Side-chain choices in a minibinder for a DUF3515 protein

The surface this binder covers consists of a short helix, the loops around it and the edge of a strand, with small nonpolar side chains lying among acidic and amide ones. It belongs to a DUF3515 domain-containing protein from Agreia, and the 63-residue minibinder meets it with two helices.

Target sequence: MSRPPLARRVAARTAAVLATGFLAIGLSACAQTVSLEPAADAADPACADIIVSLPLVLPSDADNQDIRQTDAQATAAWGSPASILLRCGIPPQGPTTLPCVNINGIDWVEDDSKKPNYRFVTYGRVPTTEVIIDYDVVSGTSTLVDLGPSISKIPQTNKCLGAEDTLNIPTDAPSAG

Starting binder sequence: AIERLKQLEVFNIYLLKVFRKKLSDQLNYADPLDGKYQDIVDYYEGKIEFNEKSLAEAEAKLA

Computed backbone of the complex, before any changes:
């Protein structure tokens, strides 16, 4: 039996290449996925309307962050490292001393206690949506403006007290300060 | 618990329907020379895979 040793070495290398290829694919998939915890009401059907309508890039005007895979229901992430995180299905905001801001017609409860990360939670929309934005990477205002069409898939049933007085800028006026 | 699993099942079926459509539209109508073409394909394929796993898990628990 004089089989050349080259055939067995080729077969062994082919198996090693395939095994290495499988490991590389698996590692790439894990490295690309943002690990998040689903919110309590993540499976609410209204959250699906938000998730399917999310922009693939945020913000659209500058410092574009591309959407990424996440490993939790009703979540999204943009950027590498992630600079914008979204979770739909958060319990409704109870009484709070945190400011409520209206950005492009959407009321948000703002928490800036963990700068540069700002946490925004919708007010008056159930299920509630949380957005966390790294202000060192992107404009928070531009990001929330661009999310508006997606967020408004869940209708508003209550408004923040005083939100109209704070951010009620006429839509036909130029951005004049 | 059973109500939450059924809700999860309905949720994943809807997402799969929409993301399969979005993938099909990307494959059939988007410009394959666009610099983001493959990234968008990969994103929707990843969403489909995640929701298929989540659906299968929910159905197994309901069985």
């Amino acid at each position: 039996m004089s089989r050349p040793p080259l055939a067995r070495r080729v077969a062994a290398r082919t198996a090693a290449v395939l095994a290495t290829g499988f490991l590389a694919i698996g590692l790439s998939a894990c490295a690309q996925t943002v690990s998040l915890e689903p919110a309590a009401d993540a499976a609410d059907p209204a959250c699906a309307d938000i998730i399917v309508s999310l922009p693939l890039v945020l913000p659209s005007d500058a410092d574009n962050q591309d959407i990424r895979q996440t490993d939790a229901q009703a979540t999204a992430a943009w950027g590498s490292p992630a600079s914008i995180l979204l979770r739909c299905g958060i319990p409704p905001q109870g009484p709070t001393t945190l400011p409520c801001v209206n950005i492009n017609g959407i009321d948000w409860v703002e928490d800036d206690s963990k700068k540069p990360n700002y946490r925004f939670v919708t007010y008056g929309r159930v299920p509630t949506t949380e957005v966390i934005i790294d202000y060192d990477v992107v404009s928070g205002t531009s990001t929330l403006v661009d999310l508006g069409p997606s967020i408004s898939k869940i209708p508003q049933t209550n408004k923040c007290l005083g939100a109209e007085d704070t951010l009620n800028i006429p839509t036909d006026a130029p951005s004049a300060g | 618990a059973i109500e939450r699993l059924k809700q999860l099942e309905v949720f994943n079926i809807y997402l799969l329907k929409v993301f399969r459509k979005k993938l099909s539209d990307q494959l059939n109508y988007a410009d394959p020379l666009d610099g983001k073409y493959q990234d968008i394909v990969d994103y929707y394929e990843g969403k489909i895979e995640f929701n298929e796993k989540s659906l299968a898990e929910a159905e197994a628990k309901l069985a």

All structures and effects described here are computed, and none has been confirmed by experiment. Each step makes one substitution in the parent sequence, meaning the best design up to that point.

What does R4T do, early in the binder's first helix? Predicted affinity stays about the same, and the parent sequence is kept. Arginine hydrogen bonds to the backbone of target A40, whereas the shorter threonine only grazes target A43. That bond therefore seems to contribute little.

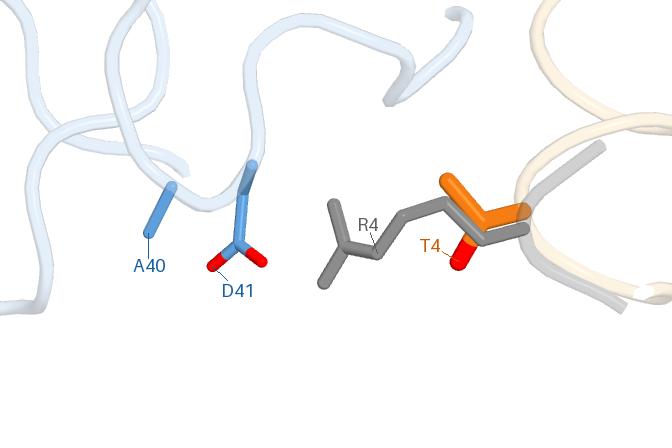
R4T is shown by target A40 and D41, with the old side chain in gray, the new one in orange and target residues in blue. Only one of the repeated predictions is pictured each time, with dashes for its possible hydrogen bonds; a bond that most other predictions lack is treated as absent in the text.

How does K36Y fare in the second helix? It is predicted to weaken binding greatly and is dropped. Lysine forms a salt bridge with target D66, which an uncharged tyrosine cannot do. Losing the charge pair is a plausible cause, but the variant cannot be placed reliably on the target, so its contacts are unknown.

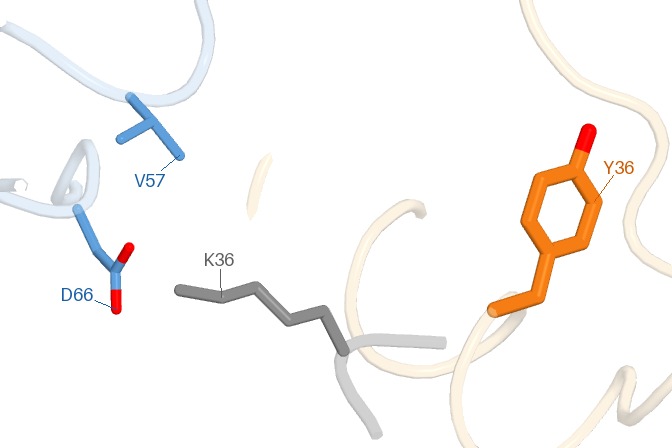
K36Y is overlaid on the parent pose, near target V57 and D66.

What about F50I, further along that helix? The variant is predicted to bind worse, so phenylalanine stays. Its ring lies against target loop residues D71, A72 and Q73, while isoleucine rests on target Q69 instead. Binder V10, Y14 and L15 gain packing on target P45, D49 and V52 respectively, apparently too little to make up for the ring.

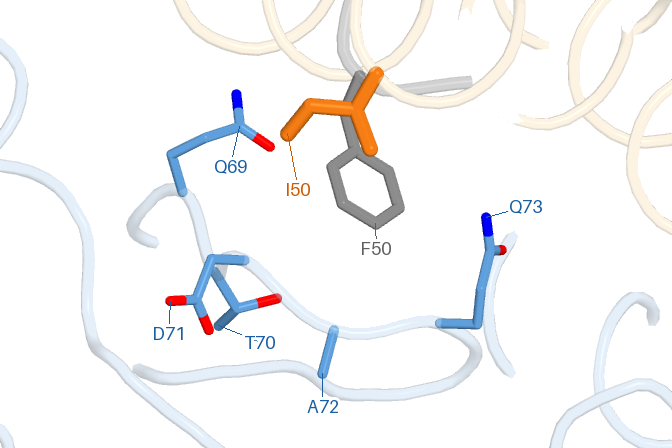
F50I appears with target Q69, T70, D71, A72 and Q73.

Does A1S, at the binder's amino terminus, matter? Predicted affinity increases, and A1S joins the parent sequence. Neither alanine nor serine makes a consistent contact with the target, so the contacts do not explain the gain.

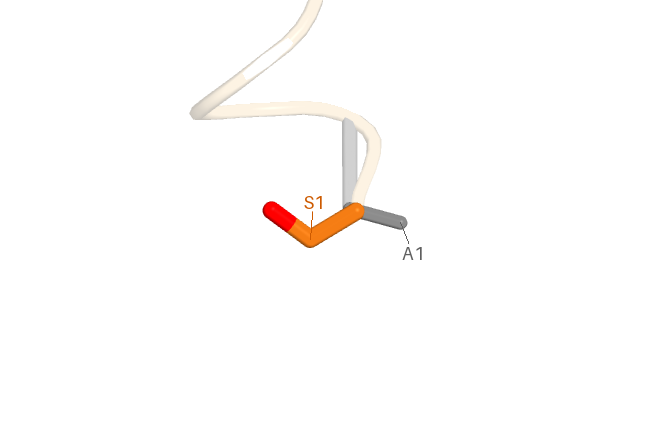
A1S is shown in close-up.

What follows from D42S in the second helix? The predicted effect is neutral, and the substitution is not kept. Both side chains merely brush target Q69, which suggests that the negative charge here does little for the interface.

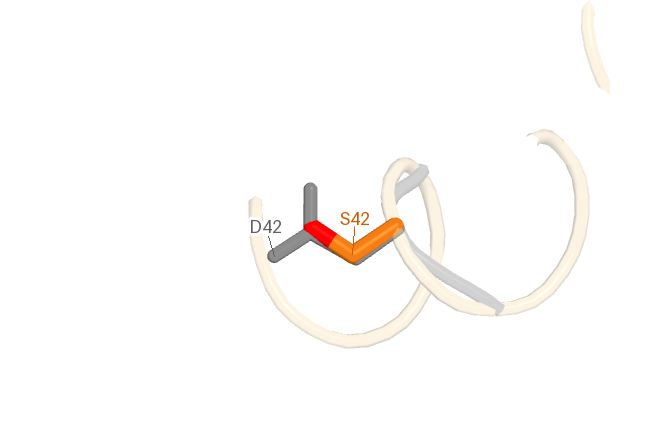
The view centres on D42S.

How does F50V compare with the parent sequence? It is predicted to bind far worse and is discarded. Valine gives up the ring's packing on target D71, A72 and Q73 and only just reaches target T70. A small branched side chain probably cannot span this loop. Binder F11 also loses a contact with target D44 that it makes in the current parent sequence.

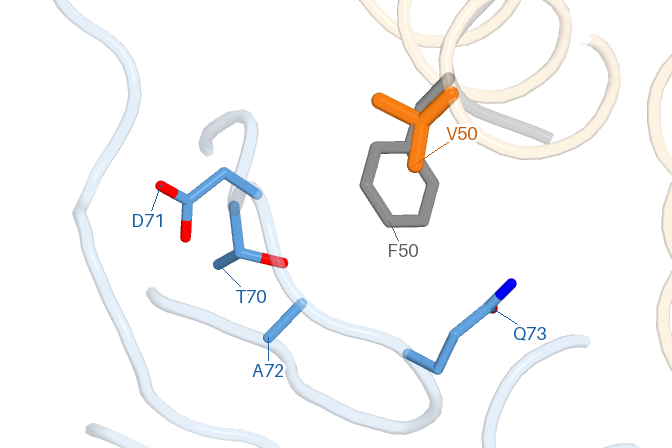
F50V is drawn with target T70, D71, A72 and Q73.

What does F50I do now that A1S is present? Predicted affinity decreases sharply, and F50 is retained. Isoleucine skims target Q69, T70 and D71 without replacing the ring's packing. Binder V10 and Y14 again gain packing on target P45 and D49, while binder F11 loses target D44. In both backgrounds, being hydrophobic seems insufficient without phenylalanine's reach and flat face.

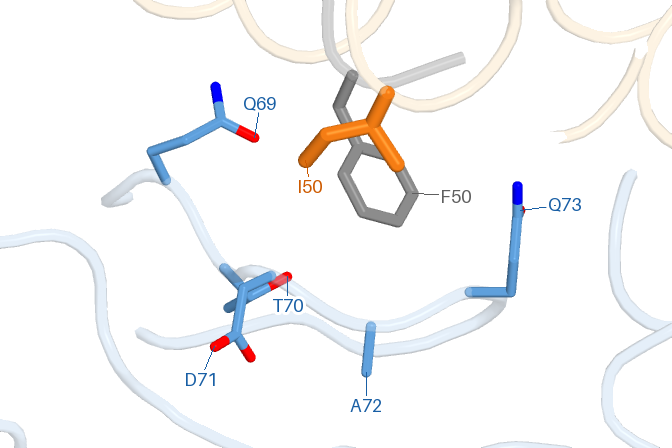
F50I is seen beside the target loop from Q69 to Q73.

And what of F50K, which brings in a positive charge? The predicted effect is strongly negative, so the parent sequence stands. Lysine could in principle pair with target D71, but it holds no lasting contact with the target, and binder F11 again loses target D44. The missing aromatic packing is once more the likely cause.

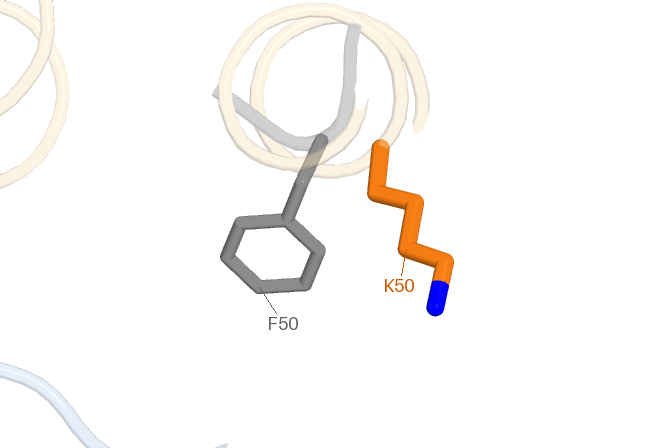
F50K is shown with the two binders superimposed.

What happens with F11K in the first helix? It is predicted to weaken binding severely and is set aside. Phenylalanine nestles among target A43, D44, C47, A48, Q73 and A74, bridging the helix and both neighbouring loops. Lysine finds no stable partner, and the binder adopts a different pose. This largely nonpolar site probably suits a ring much better than a charge that needs water around it.

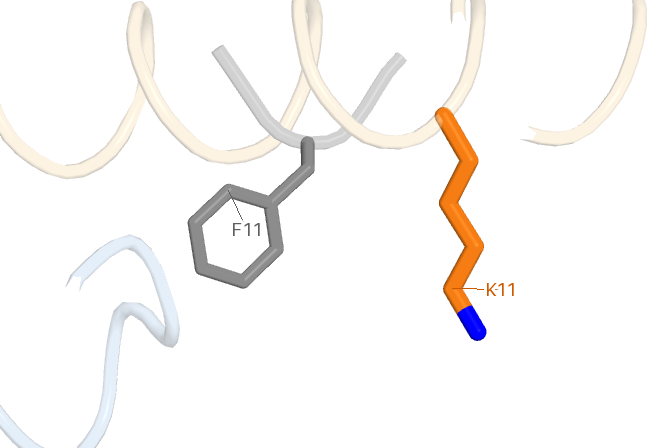
F11K is shown with the two binders overlaid.

How does the first helix respond to V18G? Predicted binding is essentially unchanged, and valine stays. Its packing on target V52 dwindles to a glancing contact with glycine, and binder F11 loses target D44. Neither contact appears essential, which also makes target D44 an unlikely explanation for the results at binder position 50.

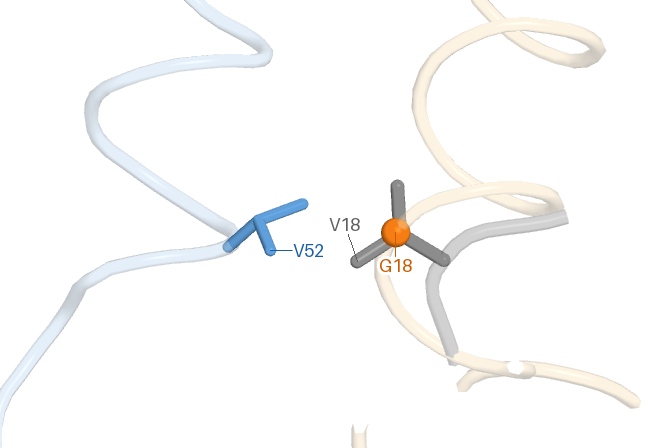
V18G is pictured with target V52.

Does D42E, which lengthens an acidic side chain, make a difference? Predicted affinity holds level, and the parent sequence is unchanged. Glutamate, like aspartate and serine, only brushes target Q69, as fits a position on the rim of the interface.

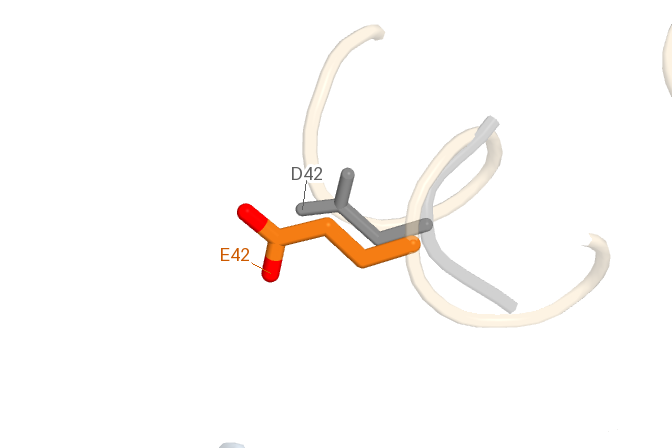
D42E is seen at close range.

What comes of S54T, late in the second helix? The variant is predicted to bind much worse and is not kept. Serine hydrogen bonds to target Q73, which threonine hardly reaches. The pose shifts: binder R4 loses its bond to target A40, and binder Q7 and L8 leave target A43. Binder L15 and L16 settle on that alanine instead, with L15 also meeting target P45. Threonine still has a hydroxyl, so its extra methyl group may disturb the geometry of a tight site.

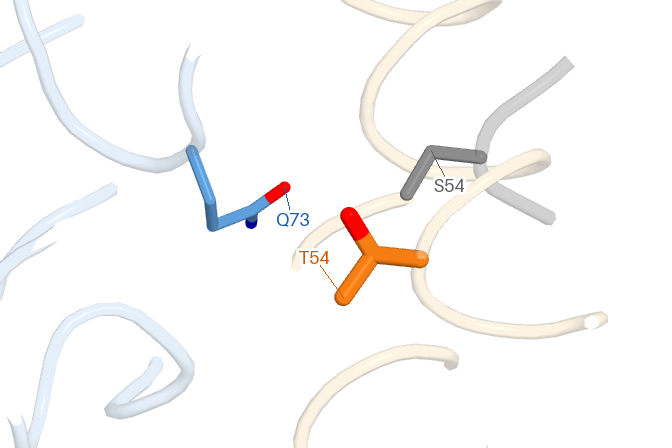
S54T is displayed with target Q73.

What is the effect of L15A in the middle of the first helix? It is predicted to strengthen binding and is carried forward alongside A1S. Leucine packs against target A48 and I51, whereas alanine only grazes target V52. Its neighbours gain packing, however: binder V10 and F11 on target P45, and binder Y14 on target D49, although F11 gives up target D44. The smaller side chain may let the rest of the helix sit more snugly.

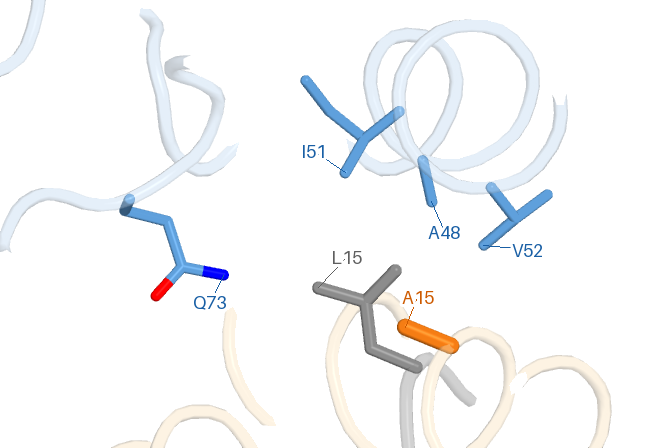
L15A is shown among target A48, I51, V52 and Q73.

How does the next-door substitution Y14F fare? The predicted effect is negligible, and tyrosine remains. Phenylalanine loses the hydrogen bond to target D49 but keeps the packing on target A48, D49 and V52, so the hydroxyl appears dispensable.

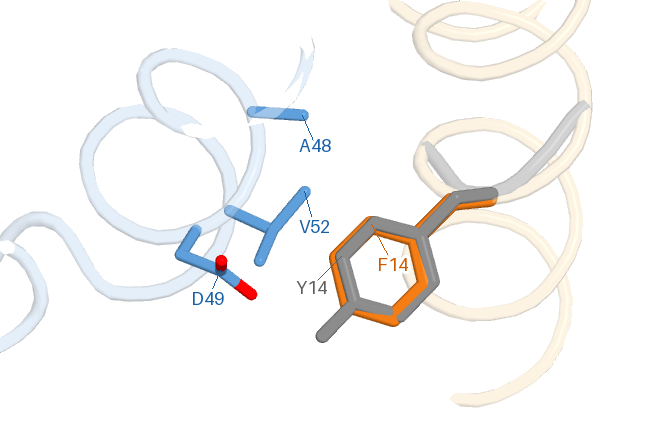
Y14F appears alongside target A48, D49 and V52.

What if a hydroxyl is added in the same helix, with F19Y? The variant is predicted to bind about equally well and is not adopted. Phenylalanine rests on target I51 and V52, while tyrosine keeps the V52 contact and hydrogen bonds to the I51 backbone. The new bond may only repay the cost of taking the hydroxyl out of water.

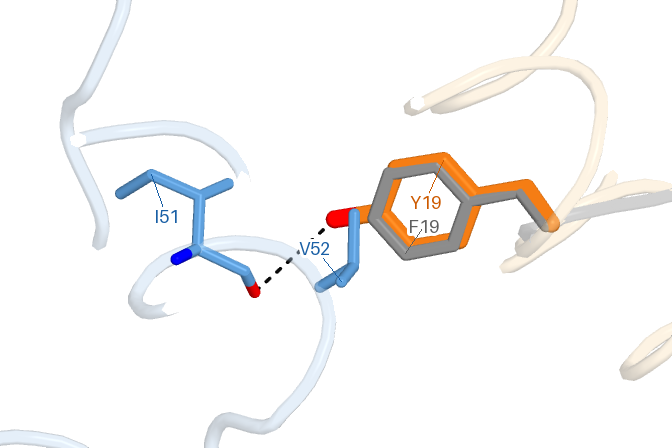
F19Y is drawn next to target I51 and V52.

What does K47Q change in the second helix? Predicted affinity is much the same, so lysine stays. It makes only light contact with target I51, Q69 and T75, whereas glutamine hydrogen bonds to target Q69. As in the previous step, an added hydrogen bond brings no clear advantage.

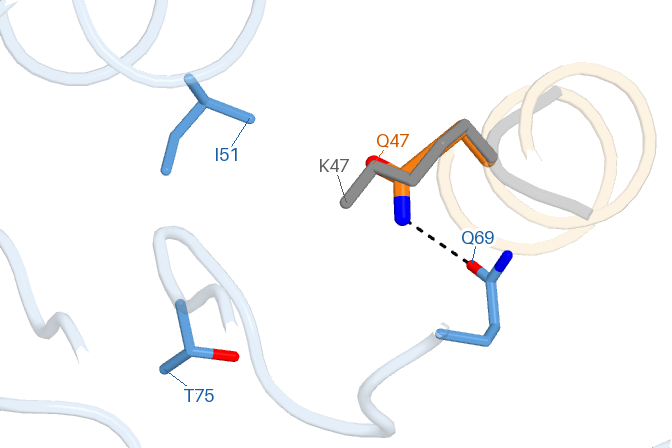
K47Q is pictured with target I51, Q69 and T75.

And K22I, toward the end of the first helix? The predicted effect is neutral, leaving the parent sequence as it is. Both residues only skim target V52, so the more hydrophobic isoleucine probably buries little extra surface.

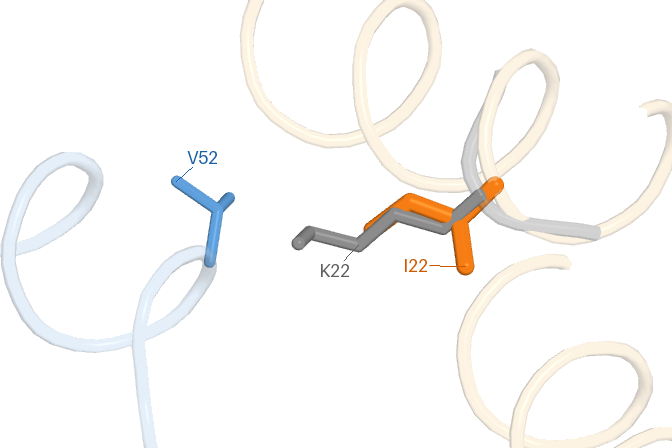
K22I is shown near target V52.

The best design overall is A1S+L15A, which is predicted to bind far better than the starting design.

Final binder sequence: SIERLKQLEVFNIYALKVFRKKLSDQLNYADPLDGKYQDIVDYYEGKIEFNEKSLAEAEAKLA

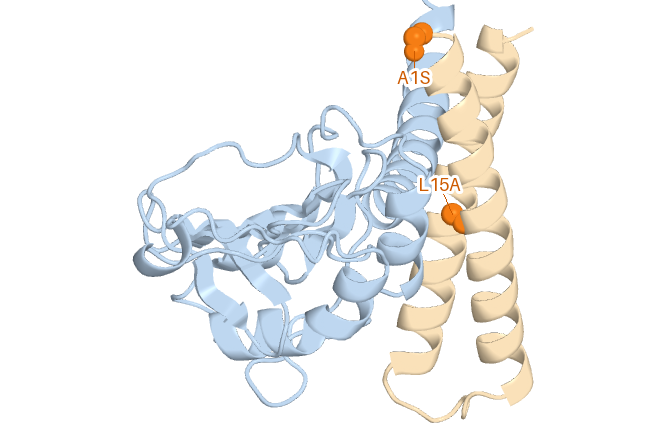
The whole final complex has the target in pale blue, the binder in pale orange and the side chains changed by A1S+L15A as orange spheres.

For this target, the predictions favor a binder with two aromatic anchors: F11 between the target's helix and loops, and F50 against target D71, A72 and Q73. They also favor a small hydrogen-bonding serine at binder position 54, facing target Q73, and a positively charged lysine at 36, facing target D66. Alanine is preferred to leucine at binder position 15, and serine to alanine at position 1, the latter for reasons the contacts do not show. Binder N12 hydrogen bonds to target Q73, and binder I40, Y43 and Y44 cover target L56, but no substitution tests their importance.

Binder positions 4, 14, 18, 19, 22, 42 and 47 tolerate the substitutions tried, even where a hydrogen bond comes or goes. The choices to avoid, according to the predictions, are lysine at either aromatic anchor, valine or isoleucine at 50, tyrosine at 36 and threonine at 54.